Shaping a nanobody against a DUF5615 domain-containing protein

An exposed beta strand poses two chemical problems at once. Its backbone offers hydrogen bonds only to a precisely aligned partner, while the surrounding side chains must be matched in shape and charge. The target here, a DUF5615 domain-containing protein from Bacteroidota, presents such a strand among helices and loops. The binder is a 119-residue nanobody.

Target sequence: MKILLDANLSWRLVGLLADHFEDVKHVDRCGLPVPASDQQVWEWAKSNGFAILTCDEDFYHLVLQKGFPPKVVLLKLGNRRTRSIAQVLVSHAEELREFERDPNLGLLEIVS

Starting nanobody: QVKLEESGGGLVQAGRSLRLSCAASEHLSSLLVLGWFRQAPGKERESVAVIDRREDTISYADSVKGRFTISRDNAKKTLYLQMNSLKPEDTAVYYCAALTSGRLRQLSWGQGTQVTVSS

No experiment stands behind these structures or binding outcomes; all are computed predictions. Residues are numbered sequentially along each chain, without an antibody numbering scheme.

In the starting model, the binder's CDR3 loop lies along the target strand, with R103, R105 and L107 forming backbone hydrogen bonds to it. Binder R54 and R105 form salt bridges with target E109, and framework residues F37 and W109 rest against target L64 and F68, respectively. This is the first working design. Each variant is built from, and compared with, the current working design.

The first substitution is V33->G in CDR1, and its predicted effect on binding is negative. Valine only grazes target Y60, yet with glycine the binder cannot be placed reliably. Removing a branched side chain may loosen the binder's own structure.

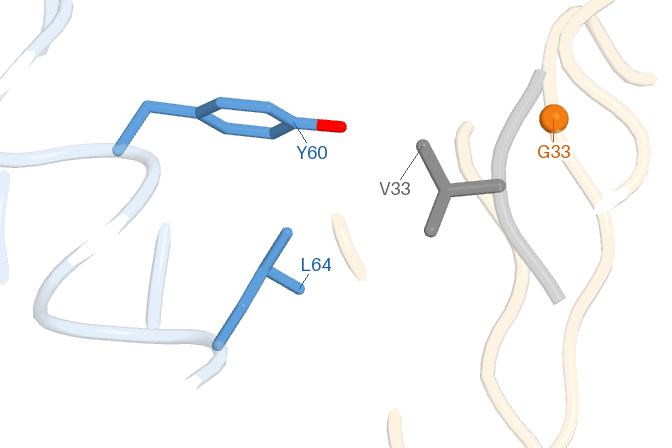
V33->G near target Y60 and L64, with the old side chain in gray, the new in orange and target residues in blue. Each close-up shows one of several predicted models, with close polar atoms joined by dashes; the discussion ignores those that don't recur across predictions.

L107->Y in CDR3 is predicted to make the nanobody bind far worse. The leucine lies against target L64 and L107 while its backbone bonds to target G106 and L107. The variant has no dependable binding geometry, suggesting that a long, rigid phenol fits poorly where the two backbones meet.

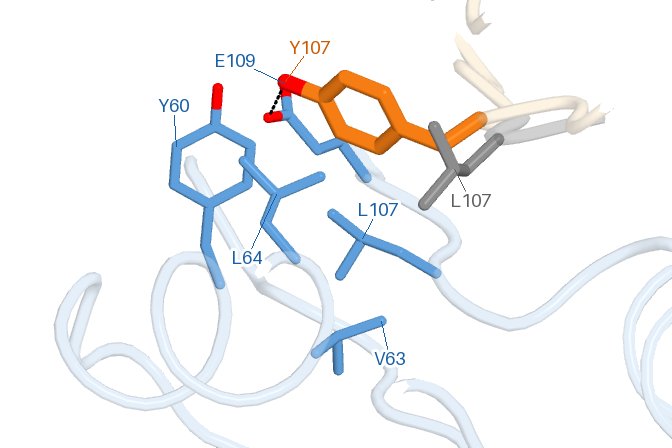
L107->Y with target Y60, V63, L64, L107 and E109.

Against the working design, the CDR3 variant Q106->Y is expected to bind tighter. Glutamine contacts only target L105, whereas tyrosine also reaches target F99 and L108. A broad ring plausibly covers this hydrophobic patch better than a polar amide does. Y106 joins the working design.

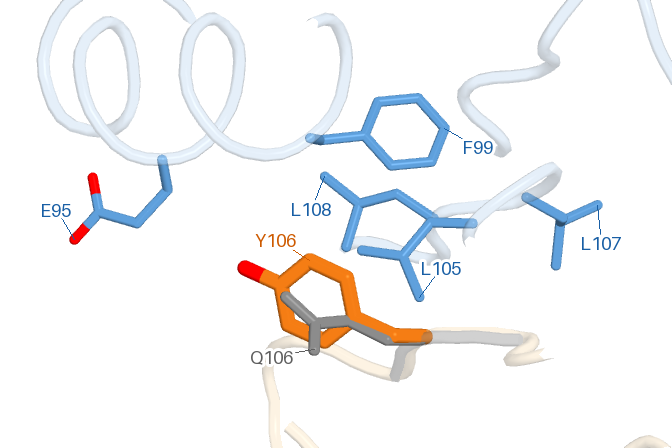
Q106->Y with target F99, L105 and L108.

With D52->G/R54->Q/Y106->H, the modelled binder grips the target less well. In CDR2, glycine gives up a light touch on target Y60, and glutamine loses arginine's hydrogen bond to Y60 and salt bridge to target E109. Histidine keeps target L105 and L108 but misses F99, and the bond from binder L107 to target G106 disappears. Any of these losses could contribute.

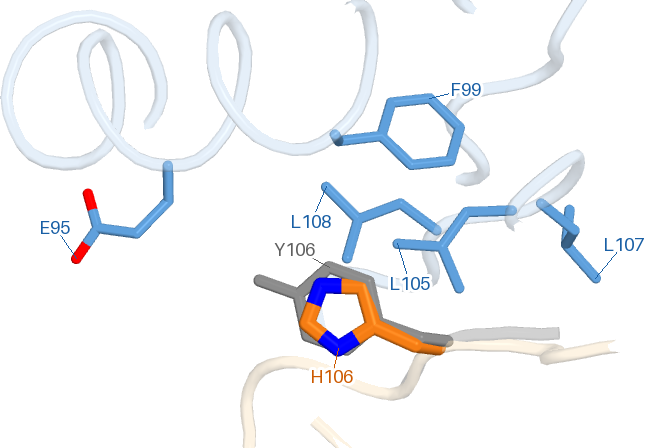
Y106->H with target F99, L105 and L108.

In this model, L99->V in CDR3 appears to leave the binder far worse at binding. Leucine merely brushes target L107 and E109, and valine makes no persistent contact. So small a loss does not explain so large an effect; perhaps leucine supports the shape of the loop.

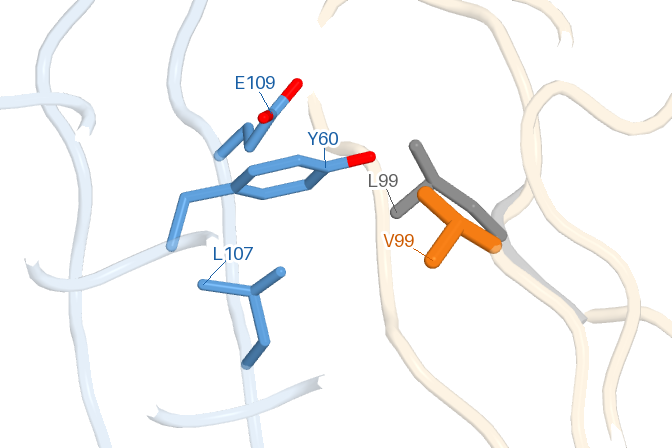
L99->V with target Y60, L107 and E109.

For D52->Y/L104->P/L107->R, the computed binding outlook is strongly negative. Beforehand, binder D52 skims target Y60, L104 covers target H92, E95, L108 and I110, and binder L107 sits against target leucines. Afterward, no reliable complex emerges. Proline may distort the pairing segment, arginine may bring charge into a nonpolar site, and tyrosine may crowd CDR2, but the effects cannot be separated.

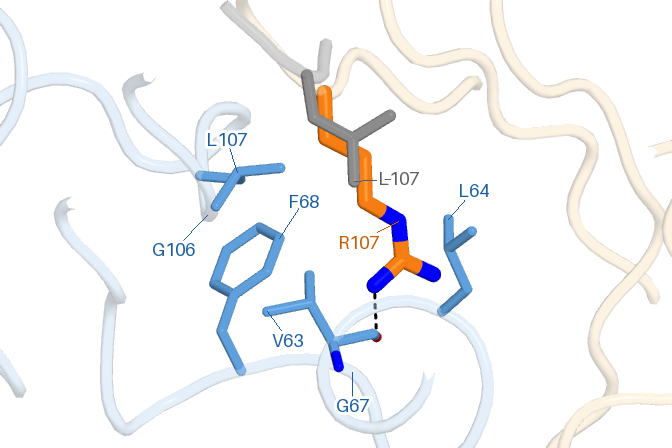
L107->R with target V63, L64, F68 and L107.

L99->N is predicted to make binding much worse. Asparagine replaces leucine's faint contacts with a hydrogen bond to target E109, and binder S47, R54 and E55 gain contacts with target Q65, Y60 and H61, respectively. However, binder L107 loses target L64 and its backbone bond to target G106. As with valine, the loop may miss leucine's support, and the added contacts apparently do not compensate.

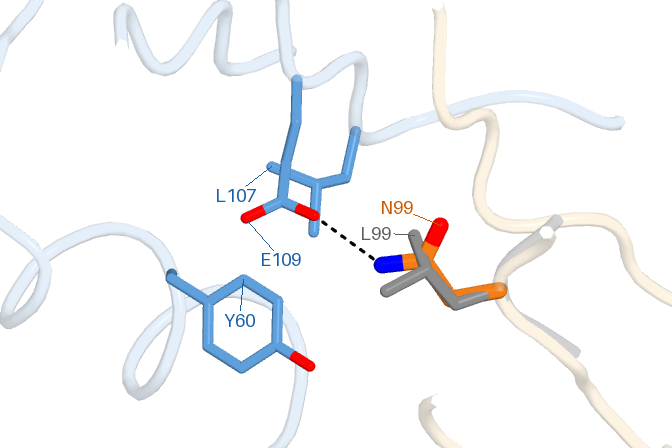
L99->N with target Y60, L107 and E109.

Compared with the working design, the CDR3 variant S108->A binds tighter in the prediction. Both serine and alanine only graze target N104 and L105, so the contacts do not reveal why removing the hydroxyl helps. A108 is carried forward alongside Y106.

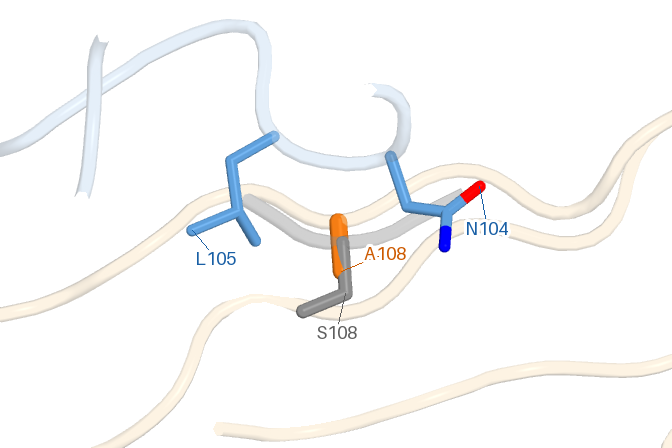
S108->A with target N104 and L105.

With L99->F/R105->Y/Y106->D, all in CDR3, the predicted grip is far weaker. No trustworthy arrangement is found, so the old contacts must guide interpretation. Tyrosine cannot reproduce R105's salt bridge to target E109, and aspartate puts a charge where a ring covered target F99, L105 and L108. Phenylalanine also replaces the lightly contacting but sensitive L99. All three are plausible liabilities.

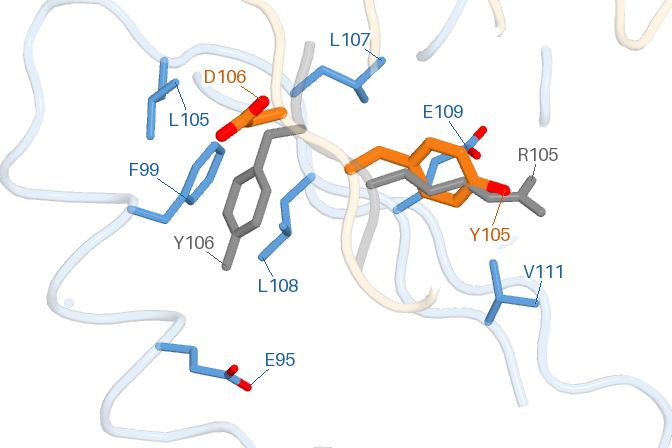
R105->Y/Y106->D with target F99, L105, L108, E109 and V111.

In the model, L107->P leaves the binder much poorer at binding. Leucine here contacts target V63, L64 and L107 and pairs with the target backbone; with proline, the binder's placement becomes uncertain. Proline lacks an amide hydrogen and restricts the backbone, so it probably disrupts both pairing and side-chain fit.

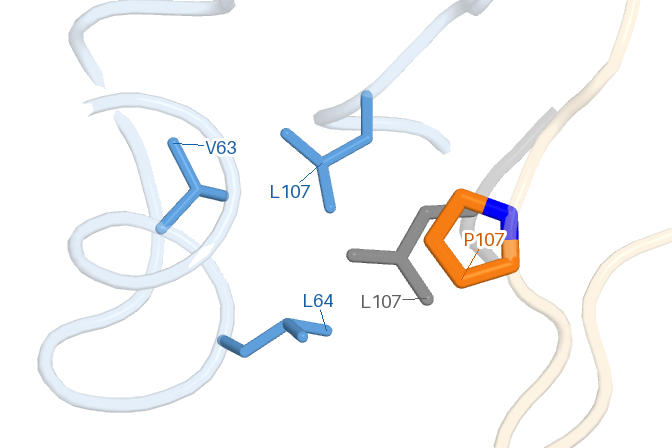
L107->P with target V63, L64 and L107.

The predicted outlook for R103->E/Y106->R/A108->S is strongly negative. Glutamate preserves the backbone bond to target V111, and serine still skims target N104 and L105, but arginine loses target F99. Binder L104 also parts from target L108, and binder L107 loses its bond to target G106. Two earlier gains are undone together, and the charge reversal at 103 may add its own cost.

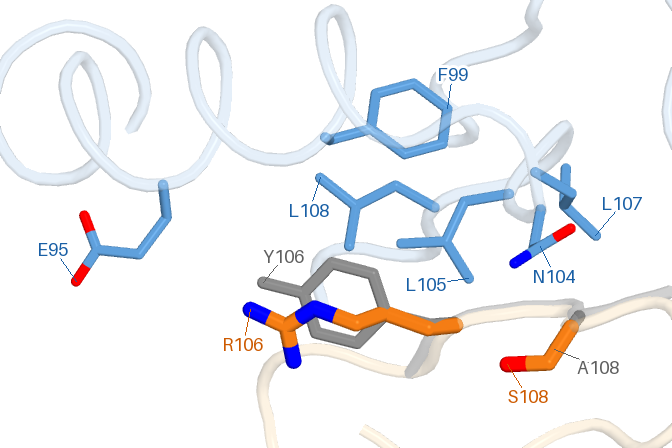
Y106->R/A108->S with target F99, N104, L105 and L108.

D56->G/L104->F/A108->T is computed to make the nanobody bind better. Position 56 in CDR2 has no lasting target contact before or after. Phenylalanine keeps target H92, L108 and I110 while leaving E95, and threonine settles against target L105, which alanine only brushed. The framework contacts change too: F37 gains target G67, S47 bonds to the backbone of target Q65, and E44 switches its salt bridge from target K66 to K46. Binder L107 and W109 lose target L64. Fuller nonpolar packing at 104 and 108 may help, although no single substitution can be credited. All three enter the working design.

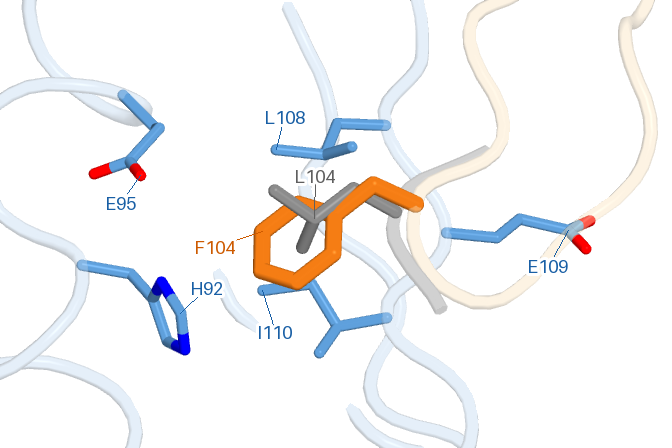
L104->F with target H92, E95, L108 and I110.

Relative to this working design, E55->Y/L99->F/Y106->D is expected to bind far more weakly. It replaces a CDR2 glutamate that hydrogen-bonds to target H61, the leucine near target Y60, L107 and E109, and the ring on the hydrophobic patch. The resulting complex is poorly defined. L99->F and Y106->D also appear together in an earlier weakened variant, which casts suspicion on them and leaves E55->Y unresolved.

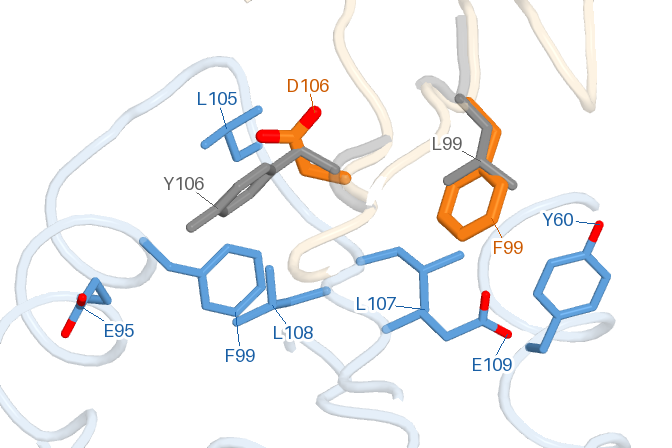
L99->F/Y106->D with target Y60, F99, L105, L108 and E109.

With R54->H/L99->V/L107->M, the modelled grip is much worse. The variant has no well-defined position on the target. Histidine is probably too short and too weakly charged to keep arginine's links to target Y60 and E109, and methionine changes the shape presented to target L107. Since L99->V is costly alone, the other two cannot be judged individually.

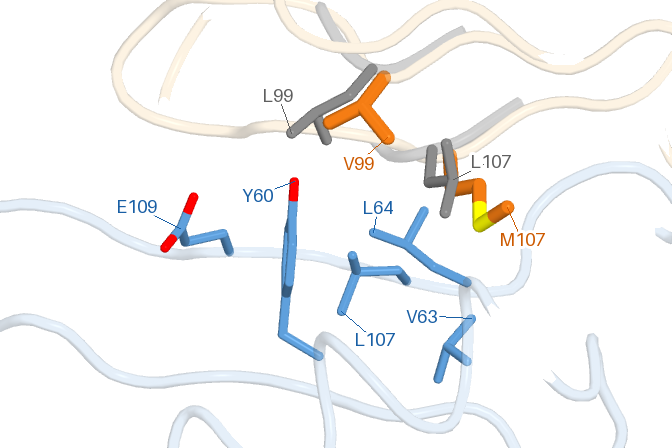
L99->V/L107->M with target Y60, V63, L64, L107 and E109.

In this model, Y106->Q appears to leave the binder far worse at binding. Glutamine retains target L105 but loses target F99 and L108. Elsewhere, binder R54 loses its hydrogen bond to target Y60 and gains a salt bridge with target E57. This single reversion supports the value of the ring in the newer background as well.

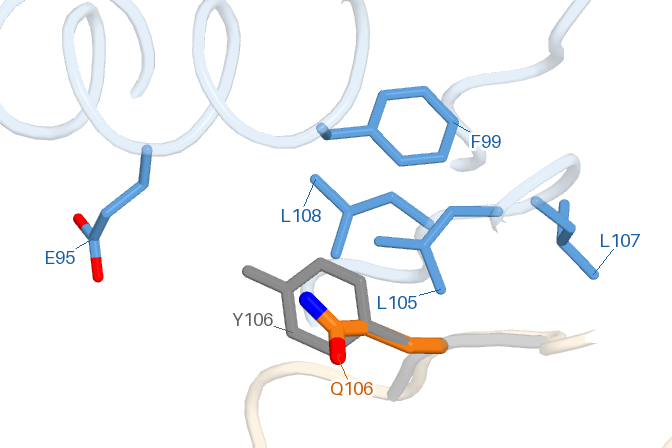
Y106->Q with target F99, L105 and L108.

For D52->W in CDR2, the predicted outlook is strongly negative. Aspartate now hydrogen-bonds to target Y60, whereas tryptophan leans on target Y60 and L64. Binder L107 regains target L64, but F37 loses target G67, S47 loses its backbone bond to target Q65, and E44 returns from target K46 to K66. The bulky indole seems to gain local contact at the price of shifting the framework.

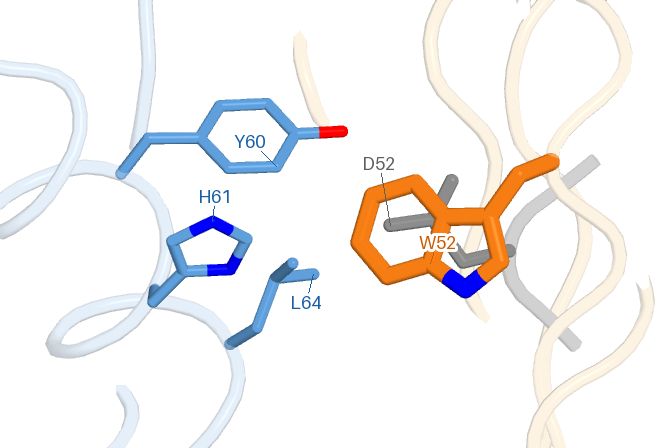
D52->W with target Y60, H61 and L64.

The best design overall carries D56->G/L104->F/Q106->Y/S108->T. It is predicted to bind far better than the starting nanobody, and its interface is modelled with confidence.

Final sequence: QVKLEESGGGLVQAGRSLRLSCAASEHLSSLLVLGWFRQAPGKERESVAVIDRREGTISYADSVKGRFTISRDNAKKTLYLQMNSLKPEDTAVYYCAALTSGRFRYLTWGQGTQVTVSS

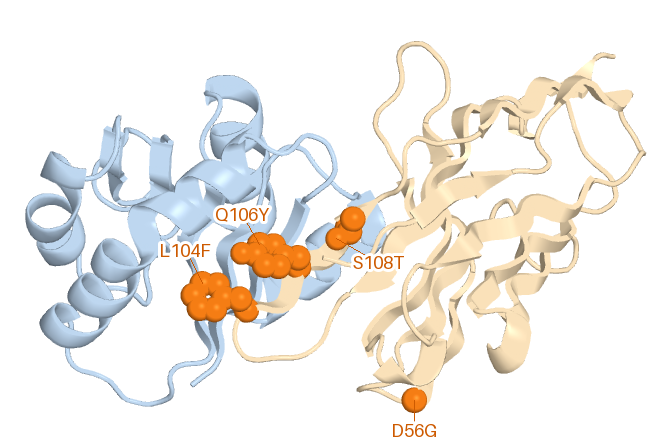
The final complex, with the target in pale blue, the binder in pale orange and side chains that differ from the start as orange spheres.

For this target, the predictions favor a CDR3 that pairs with the exposed strand through the backbone of binder positions 103, 105 and 107. The clearest side-chain preferences are tyrosine at 106, covering target F99, L105 and L108, and leucine at binder positions 99 and 107. Phenylalanine at 104 and threonine at 108 are favored as a group with glycine at 56, while alanine at 108 is preferred to serine on its own. Around this core, the favored design keeps arginines at 54 and 105 for target E109, a small aspartate at 52 for target Y60, and framework contact along target L64 to F68. The predictions argue against proline or tyrosine at binder position 107, glutamine and probably charged residues at 106, smaller or polar replacements at 99, and tryptophan at 52, even where a substitution adds contacts of its own.